Scientist: The target is thioredoxin from Coprothermobacter: MVEVTAQNFEQEVKSETDKLVLVDFWSEKCEKCMALMPEVEELEKKYADKVKFAKVDAAKDRRFCWSLKVMSLPTFQLYKNGEKVDEITQDVTVDKIEEMINKYL

The starting binder is a nanobody: QVQLQESGGGLVQAGGSLRLSCAASGRTFSIEIMGWFRQAPGKEREFVAAVELPDGTTYNADSVKGRFTISRDNAKNTVSLQMNSLKPEDTAVYYCAAETEGDSKGIGTFYWGQGTQVTVSS

The two are predicted to dock like this:
Amino acid sequence: MVEVTAQNFEQEVKSETDKLVLVDFWSEKCEKCMALMPEVEELEKKYADKVKFAKVDAAKDRRFCWSLKVMSLPTFQLYKNGEKVDEITQDVTVDKIEEMINKYL
Amino acid sequence: QVQLQESGGGLVQAGGSLRLSCAASGRTFSIEIMGWFRQAPGKEREFVAAVELPDGTTYNADSVKGRFTISRDNAKNTVSLQMNSLKPEDTAVYYCAAETEGDSKGIGTFYWGQGTQVTVSS
């Protein structure tokens, strides 16, 4: 997954118009985030030609996460043509992430 | 627990200025970041500005950049939002927010104030 921060968010997420962008907001202290990470990496392989996968370490820049309204973990945001079109933040499973992706392909 | 109290809202003509203030009380030693969100009628609450309390680093939403300035007051747990060149589009309820030091998930707990109305007439 591409590592994204406030500094490259525009380039890596907002400027991507060929693929959907799935943004994984995580921290190393978030047990559910860490348990999901291997499953999300497998999902990345499955959708590599249609979806760009990005990750944000939410503990490193809380102000950036404030600007994206990320207030809990795990959170996944889906972008299409530079605009957020969907988000999952409660009871996150890889199946729900995949379901969300398929809704916007 | 943290309590947040906003003040300074009101009615102002376009092009005018207002200064909002937010005072934190309770377990304030754990607050790492304070800031402002706003919610216009029929819209989602949106980010306005924030300041990190340890080092004073600030940032603003693009929509208010150059017009709004967030600052820490001399009191450790008080922040202000100076709003200049106000537009009718800035009309909203403004909410103070705080996030405490990160814990079991690496991010803290969010707290919200009651909100203060800002109305900008044309």

With residues numbered sequentially along each chain, where do the two meet?

Colleague: Around target Trp66, which binder Ile33, Phe37, Phe47, Ala50, Ala97 and Phe110 surround. Binder Glu99, Glu52 and Glu44 form salt bridges with target Arg62, Arg63 and Lys69 respectively, while the CDR3 loop reaches target Met71 through Leu73. All structures and mutation effects here are computed rather than measured.

Scientist: What does E99A+D103N do to the binder?

Colleague: It is predicted to be very harmful. Binder Glu99 pairs with target Arg62 and hydrogen bonds to Trp66, whereas Asp103 only grazes target Lys29. The mutant has no reliable pose, probably because alanine can supply neither of the glutamate's polar interactions.

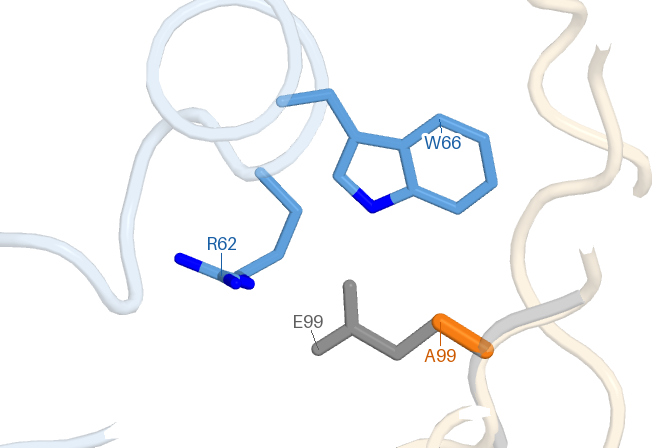
E99A is overlaid on the earlier pose, with the old side chain gray, the new one orange, and target Arg62 and Trp66 blue. The close-ups each come from a single predicted structure, whose polar contacts are dashed; a bond that most other predictions lack is treated as absent in the text.

Scientist: And E52Y+T58L, in CDR2?

Colleague: That is a poorer predicted binder. Tyrosine removes the charge that pairs binder Glu52 with target Arg63, a residue that binder Thr58 hardly reaches. The lost salt bridge is a plausible cause, though the mutant's placement is uncertain.

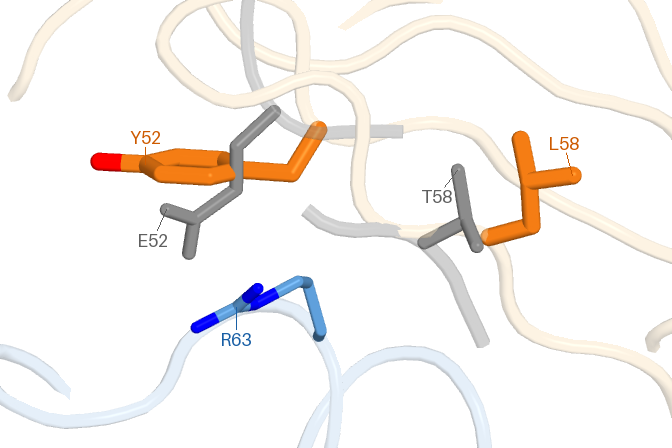
E52Y+T58L is shown beside target Arg63.

Scientist: What about E99R+I107V?

Colleague: Affinity is expected to fall sharply, and no dependable pose emerges. Arginine would put a positive charge against target Arg62, while valine shortens binder Ile107, which rests against target Ala58, Arg62, Ser72 and Leu73. Either could contribute.

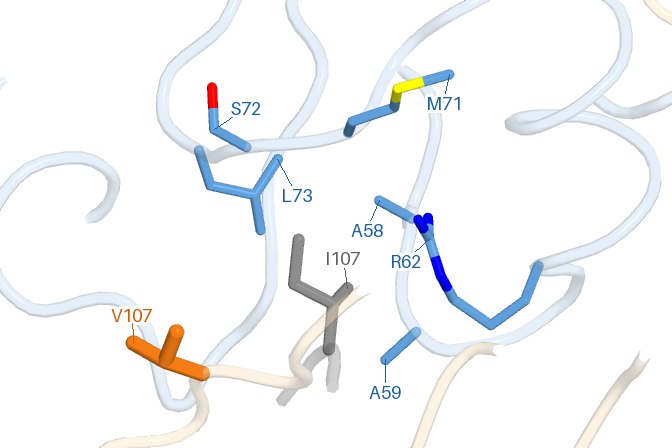
I107V is overlaid on the earlier pose near target Ala58, Arg62, Ser72 and Leu73.

Scientist: How does I33L+K105R+G108T fare?

Colleague: It is a much poorer predicted binder. Binder Ile33 lies against target Arg63 and Trp66, Lys105 hydrogen bonds with target Ser27 and Leu73, and Gly108 has no stable partner. The mutant cannot be placed reliably, so the cause is unresolved.

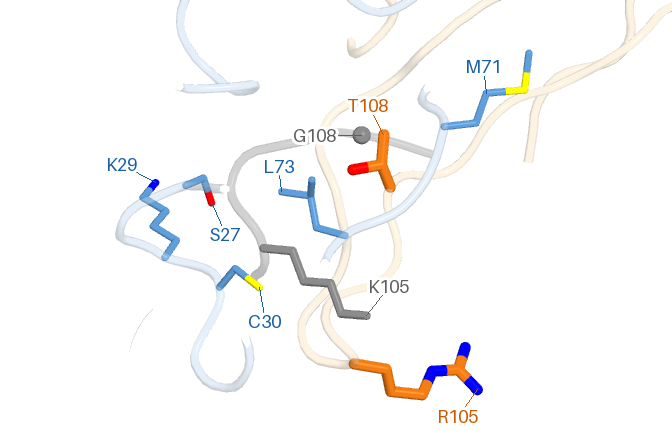
K105R+G108T is overlaid on the earlier pose near target Ser27, Met71 and Leu73.

Scientist: What happens with T58D+T109R?

Colleague: It is predicted to be helpful and becomes the current lead. Binder residue 58 still only brushes target Arg63, and residue 109 still lacks a steady contact. Elsewhere, binder Thr57 gains a backbone hydrogen bond to target Arg63, Tyr59 meets target Phe64, and Ile33 trades target Arg63 for Arg62. Aspartate may suit this positive patch, but neither mutation is isolated.

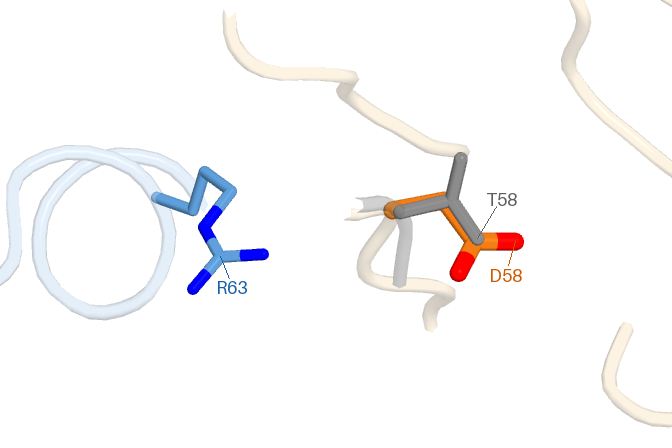
T58D is shown beside target Arg63.

Scientist: And I33L+K105R+G108T on this new background?

Colleague: Again it is expected to reduce affinity greatly, with no trustworthy pose. In the current lead, binder Ile33 contacts target Arg62 and Trp66, and Lys105 touches target Cys30 as well as making its hydrogen bonds. The carried mutations evidently do not rescue this trio.

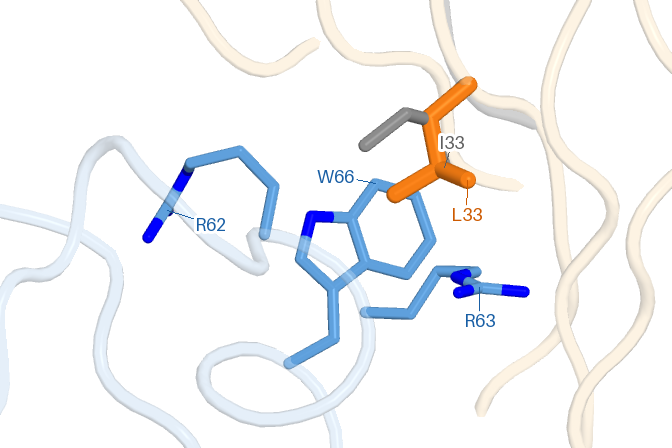
I33L is overlaid on the earlier pose near target Arg62, Arg63 and Trp66.

Scientist: What of K105R+I107T+G108T?

Colleague: The prediction is strongly harmful. Threonine makes binder position 107 smaller and more polar where it meets target Ala58 and Leu73, arginine alters a hydrogen bond donor, and replacing glycine restricts the backbone. Together they may unsettle CDR3, though no reliable pose shows how.

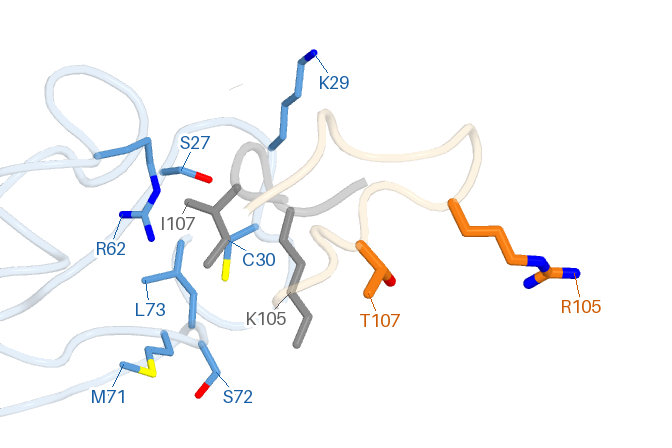
K105R+I107T is overlaid on the earlier pose near target Ser27, Cys30, Arg62 and Leu73.

Scientist: How about E52V+I107V?

Colleague: This is a far poorer predicted binder, with no settled placement. Valine cannot reproduce binder Glu52's salt bridge to target Arg63, and at 107 it offers less surface to target Leu73 and its neighbours. The two losses may add up.

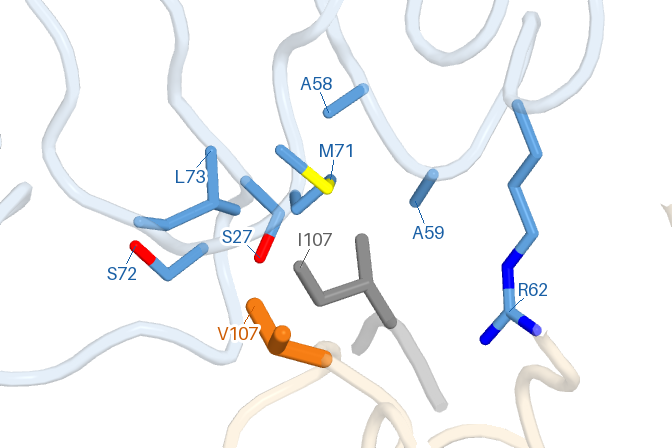
I107V is shown among target Ala58, Arg62, Ser72 and Leu73.

Scientist: What does G35A+A50I do?

Colleague: Predicted affinity drops steeply. Binder Gly35 skims target Trp66, and binder Ala50 sits directly against it. Both mutations add bulk, so crowding of the tryptophan ring is a reasonable inference, although the mutant's pose is unresolved.

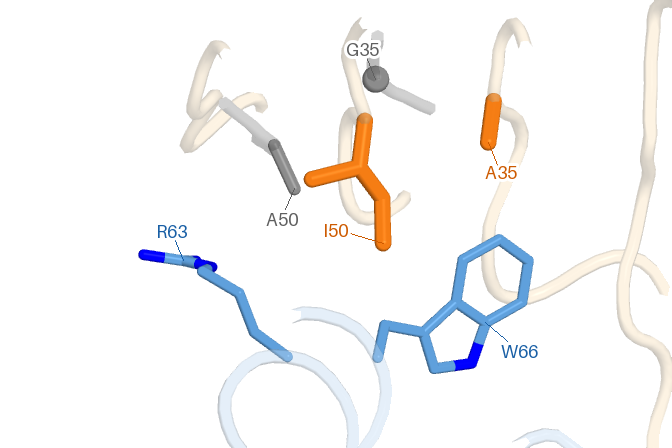
G35A+A50I is shown with target Arg63 and Trp66.

Scientist: And S104K+G106N?

Colleague: It is predicted to be very harmful, leaving no credible pose. Binder Ser104 and Gly106 make only glancing contacts around target Lys29, which explain little. Lysine might repel that residue, or the loop might need glycine's flexibility.

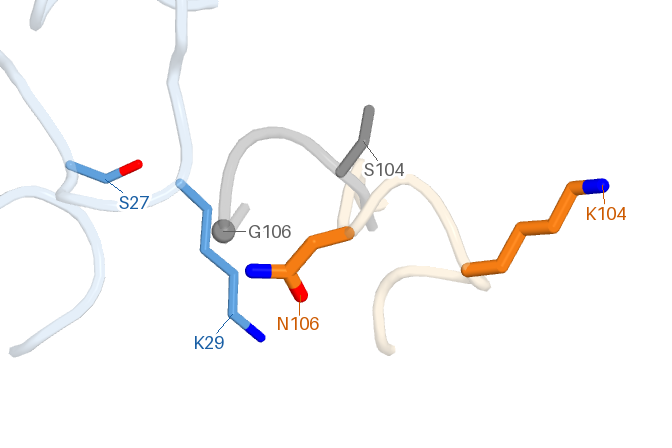
S104K+G106N is overlaid on the earlier pose near target Ser27 and Lys29.

Scientist: Where does E32L+I33L+K105R land?

Colleague: It is a poorer predicted binder. Binder Leu32 has no steady partner, and Leu33 keeps target Arg62 and Trp66. Binder Arg105 loses the hydrogen bonds to target Ser27 and Leu73, although Gly106 gains a backbone bond with target Lys29. Binder Thr57, Tyr59 and Ile107 also lose contacts, suggesting a wider loosening.

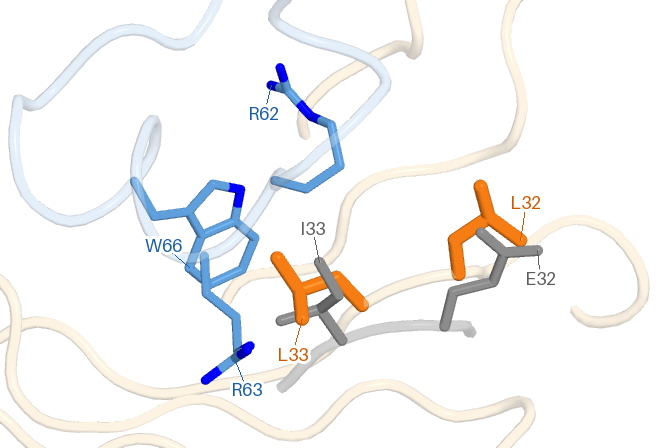
E32L+I33L is shown with target Arg62, Arg63 and Trp66.

Scientist: What about Y59M+A97Q?

Colleague: It is expected to reduce affinity severely, and its pose is uncertain. Methionine removes the binder ring that lies against target Arg63, Phe64 and Ser67. Glutamine puts a longer, polar group where binder Ala97 meets target Trp66, possibly crowding it.

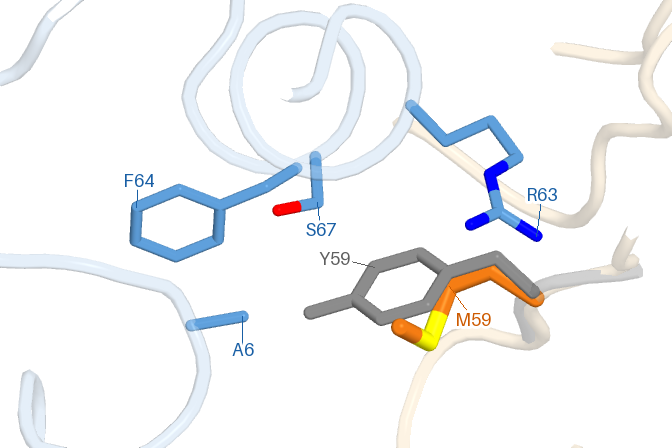
Y59M is overlaid on the earlier pose near target Arg63, Phe64 and Ser67.

Scientist: And I33L+I107T+F110A?

Colleague: That mutant is a much poorer predicted binder. Alanine removes binder Phe110's ring from target Trp66 and Met71, while both altered isoleucines normally contact target Arg62. So much changed packing may be too costly, but no firm pose confirms it.

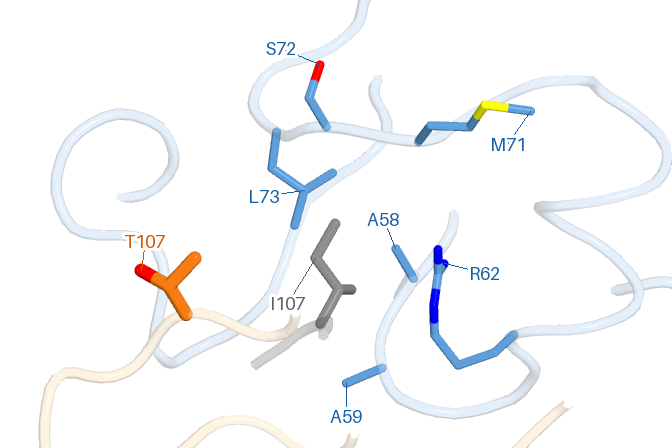
I107T is overlaid on the earlier pose near target Ala58, Arg62 and Leu73.

Scientist: How does E32L+I107T+G108T fare?

Colleague: It is expected to enhance affinity greatly and becomes the current lead. The pose shifts. Binder Thr108 hydrogen bonds to the backbone of target Leu73 through both backbone and side chain, where glycine had no steady contact. Binder Thr107 gives up isoleucine's packing and only skims target Cys30, Lys32, Leu73 and Pro74.

Target Arg63 exchanges binder Glu52 and Thr57 for a backbone hydrogen bond from framework Asn60 and a salt bridge with framework Asp62. Binder Phe37 also gains target Lys69. The new bonds plausibly help, yet both threonines appeared in a much poorer mutant alongside K105R, and binder Leu32 has no steady contact to explain the difference. Credit belongs to the combination.

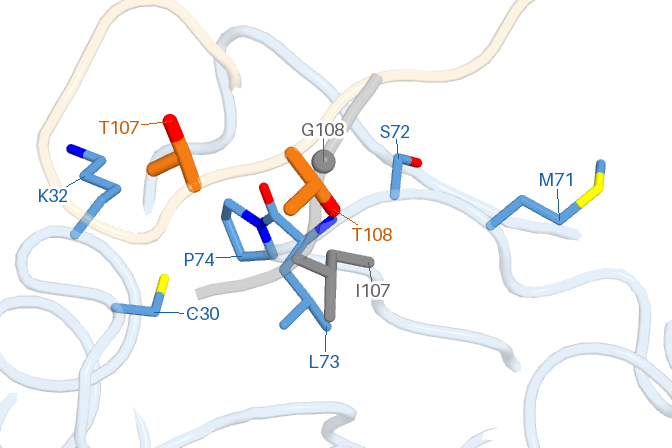
I107T+G108T is shown near target Cys30, Lys32, Leu73 and Pro74, with the old binder overlaid on the new pose.

Scientist: What does K105R+F110A do here?

Colleague: It is predicted to be helpful, and is carried forward as the current lead. Binder residue 105 now lies against target Glu31, and arginine keeps lysine's backbone bond while adding a salt bridge. Binder Ala110 loses target Ser72 but retains Met71, which binder Ala97 now also touches. Both mutations featured in poorer mutants earlier, so their value probably depends on the shifted pose.

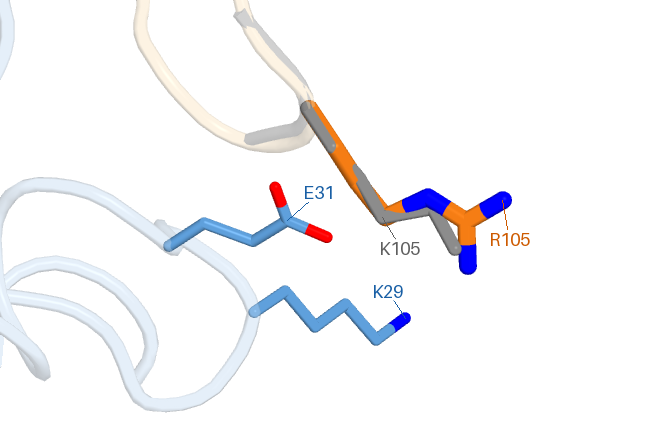
K105R is shown with target Lys29 and Glu31.

Scientist: And D55S+G102I?

Colleague: That is expected to reduce affinity. Neither position contacts the target steadily, before or after. Binder Phe37 loses target Lys69 and binder Ala97 loses target Met71, suggesting an indirect effect, perhaps through loop shape.

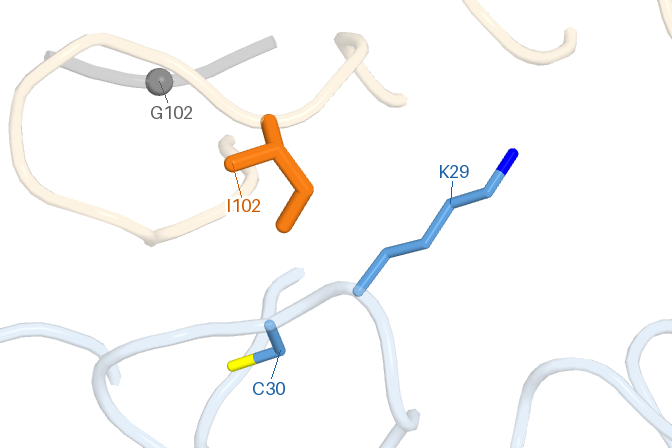
G102I is shown near target Lys29 and Cys30, with the old binder overlaid on the new pose.

Scientist: What about I33L+P54R?

Colleague: It is predicted to be harmless but no real gain, so the current lead stays. Binder Leu33 keeps target Trp66 and adds Arg62, while position 54 remains without a stable partner. Here a similar hydrophobic side chain seems to serve equally well.

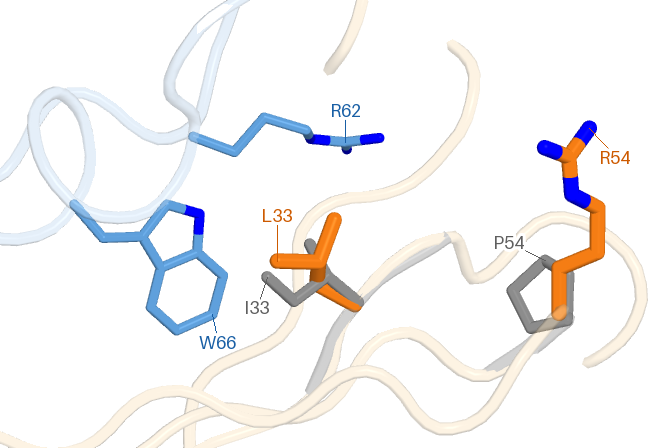
I33L+P54R is shown with target Arg62 and Trp66.

Scientist: How does Y59G+S104D+R109K compare?

Colleague: It is a poorer predicted binder. Glycine removes binder Tyr59's packing against target Arg63, which also loses binder Asn60 and Asp62. Binder Glu52 gains a bond to target Arg62's backbone but approaches the like-charged target Asp61. Binder positions 104 and 109 make little or no contact either way, making the lost tyrosine the likeliest cause.

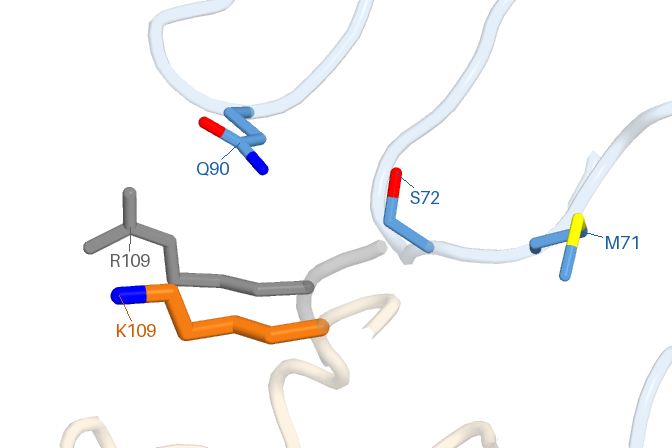
R109K is shown with target Met71, Ser72 and Gln90.

Scientist: Which design comes out best overall?

Colleague: The one carrying E32L+T58D+K105R+I107T+G108T+T109R+F110A, a far better predicted binder than the start, with a confidently modelled interface: QVQLQESGGGLVQAGGSLRLSCAASGRTFSILIMGWFRQAPGKEREFVAAVELPDGTDYNADSVKGRFTISRDNAKNTVSLQMNSLKPEDTAVYYCAAETEGDSRGTTRAYWGQGTQVTVSS

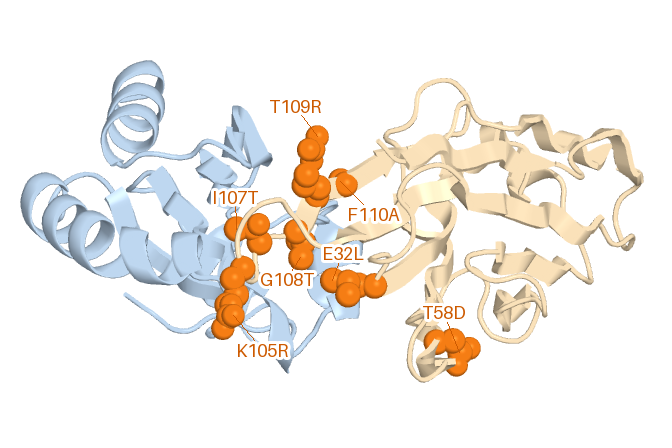
The final complex shows the target in pale blue, the binder in pale orange, and side chains that differ from the start as orange spheres.

Scientist: So what does this target want from a binder?

Colleague: The predictions favor a hydrophobic cradle for target Trp66 and Met71: aromatic residues at binder 37, 47 and 112, isoleucine or leucine at 33, and small alanines at 50 and 97. Around it they favor complementary charges, with binder Glu99, Asp62, Glu44 and Arg105 facing target Arg62, Arg63, Lys69 and Glu31 respectively. Binder Tyr59 supports target Arg63, and binder Thr108 holds the backbone of target Leu73.

They disfavor removing binder Glu99 or Tyr59 and adding bulk beside target Trp66, though every such mutation came with others. The CDR3 choices are favored only in combination, so avoid moving them into another background without reassessing the pose.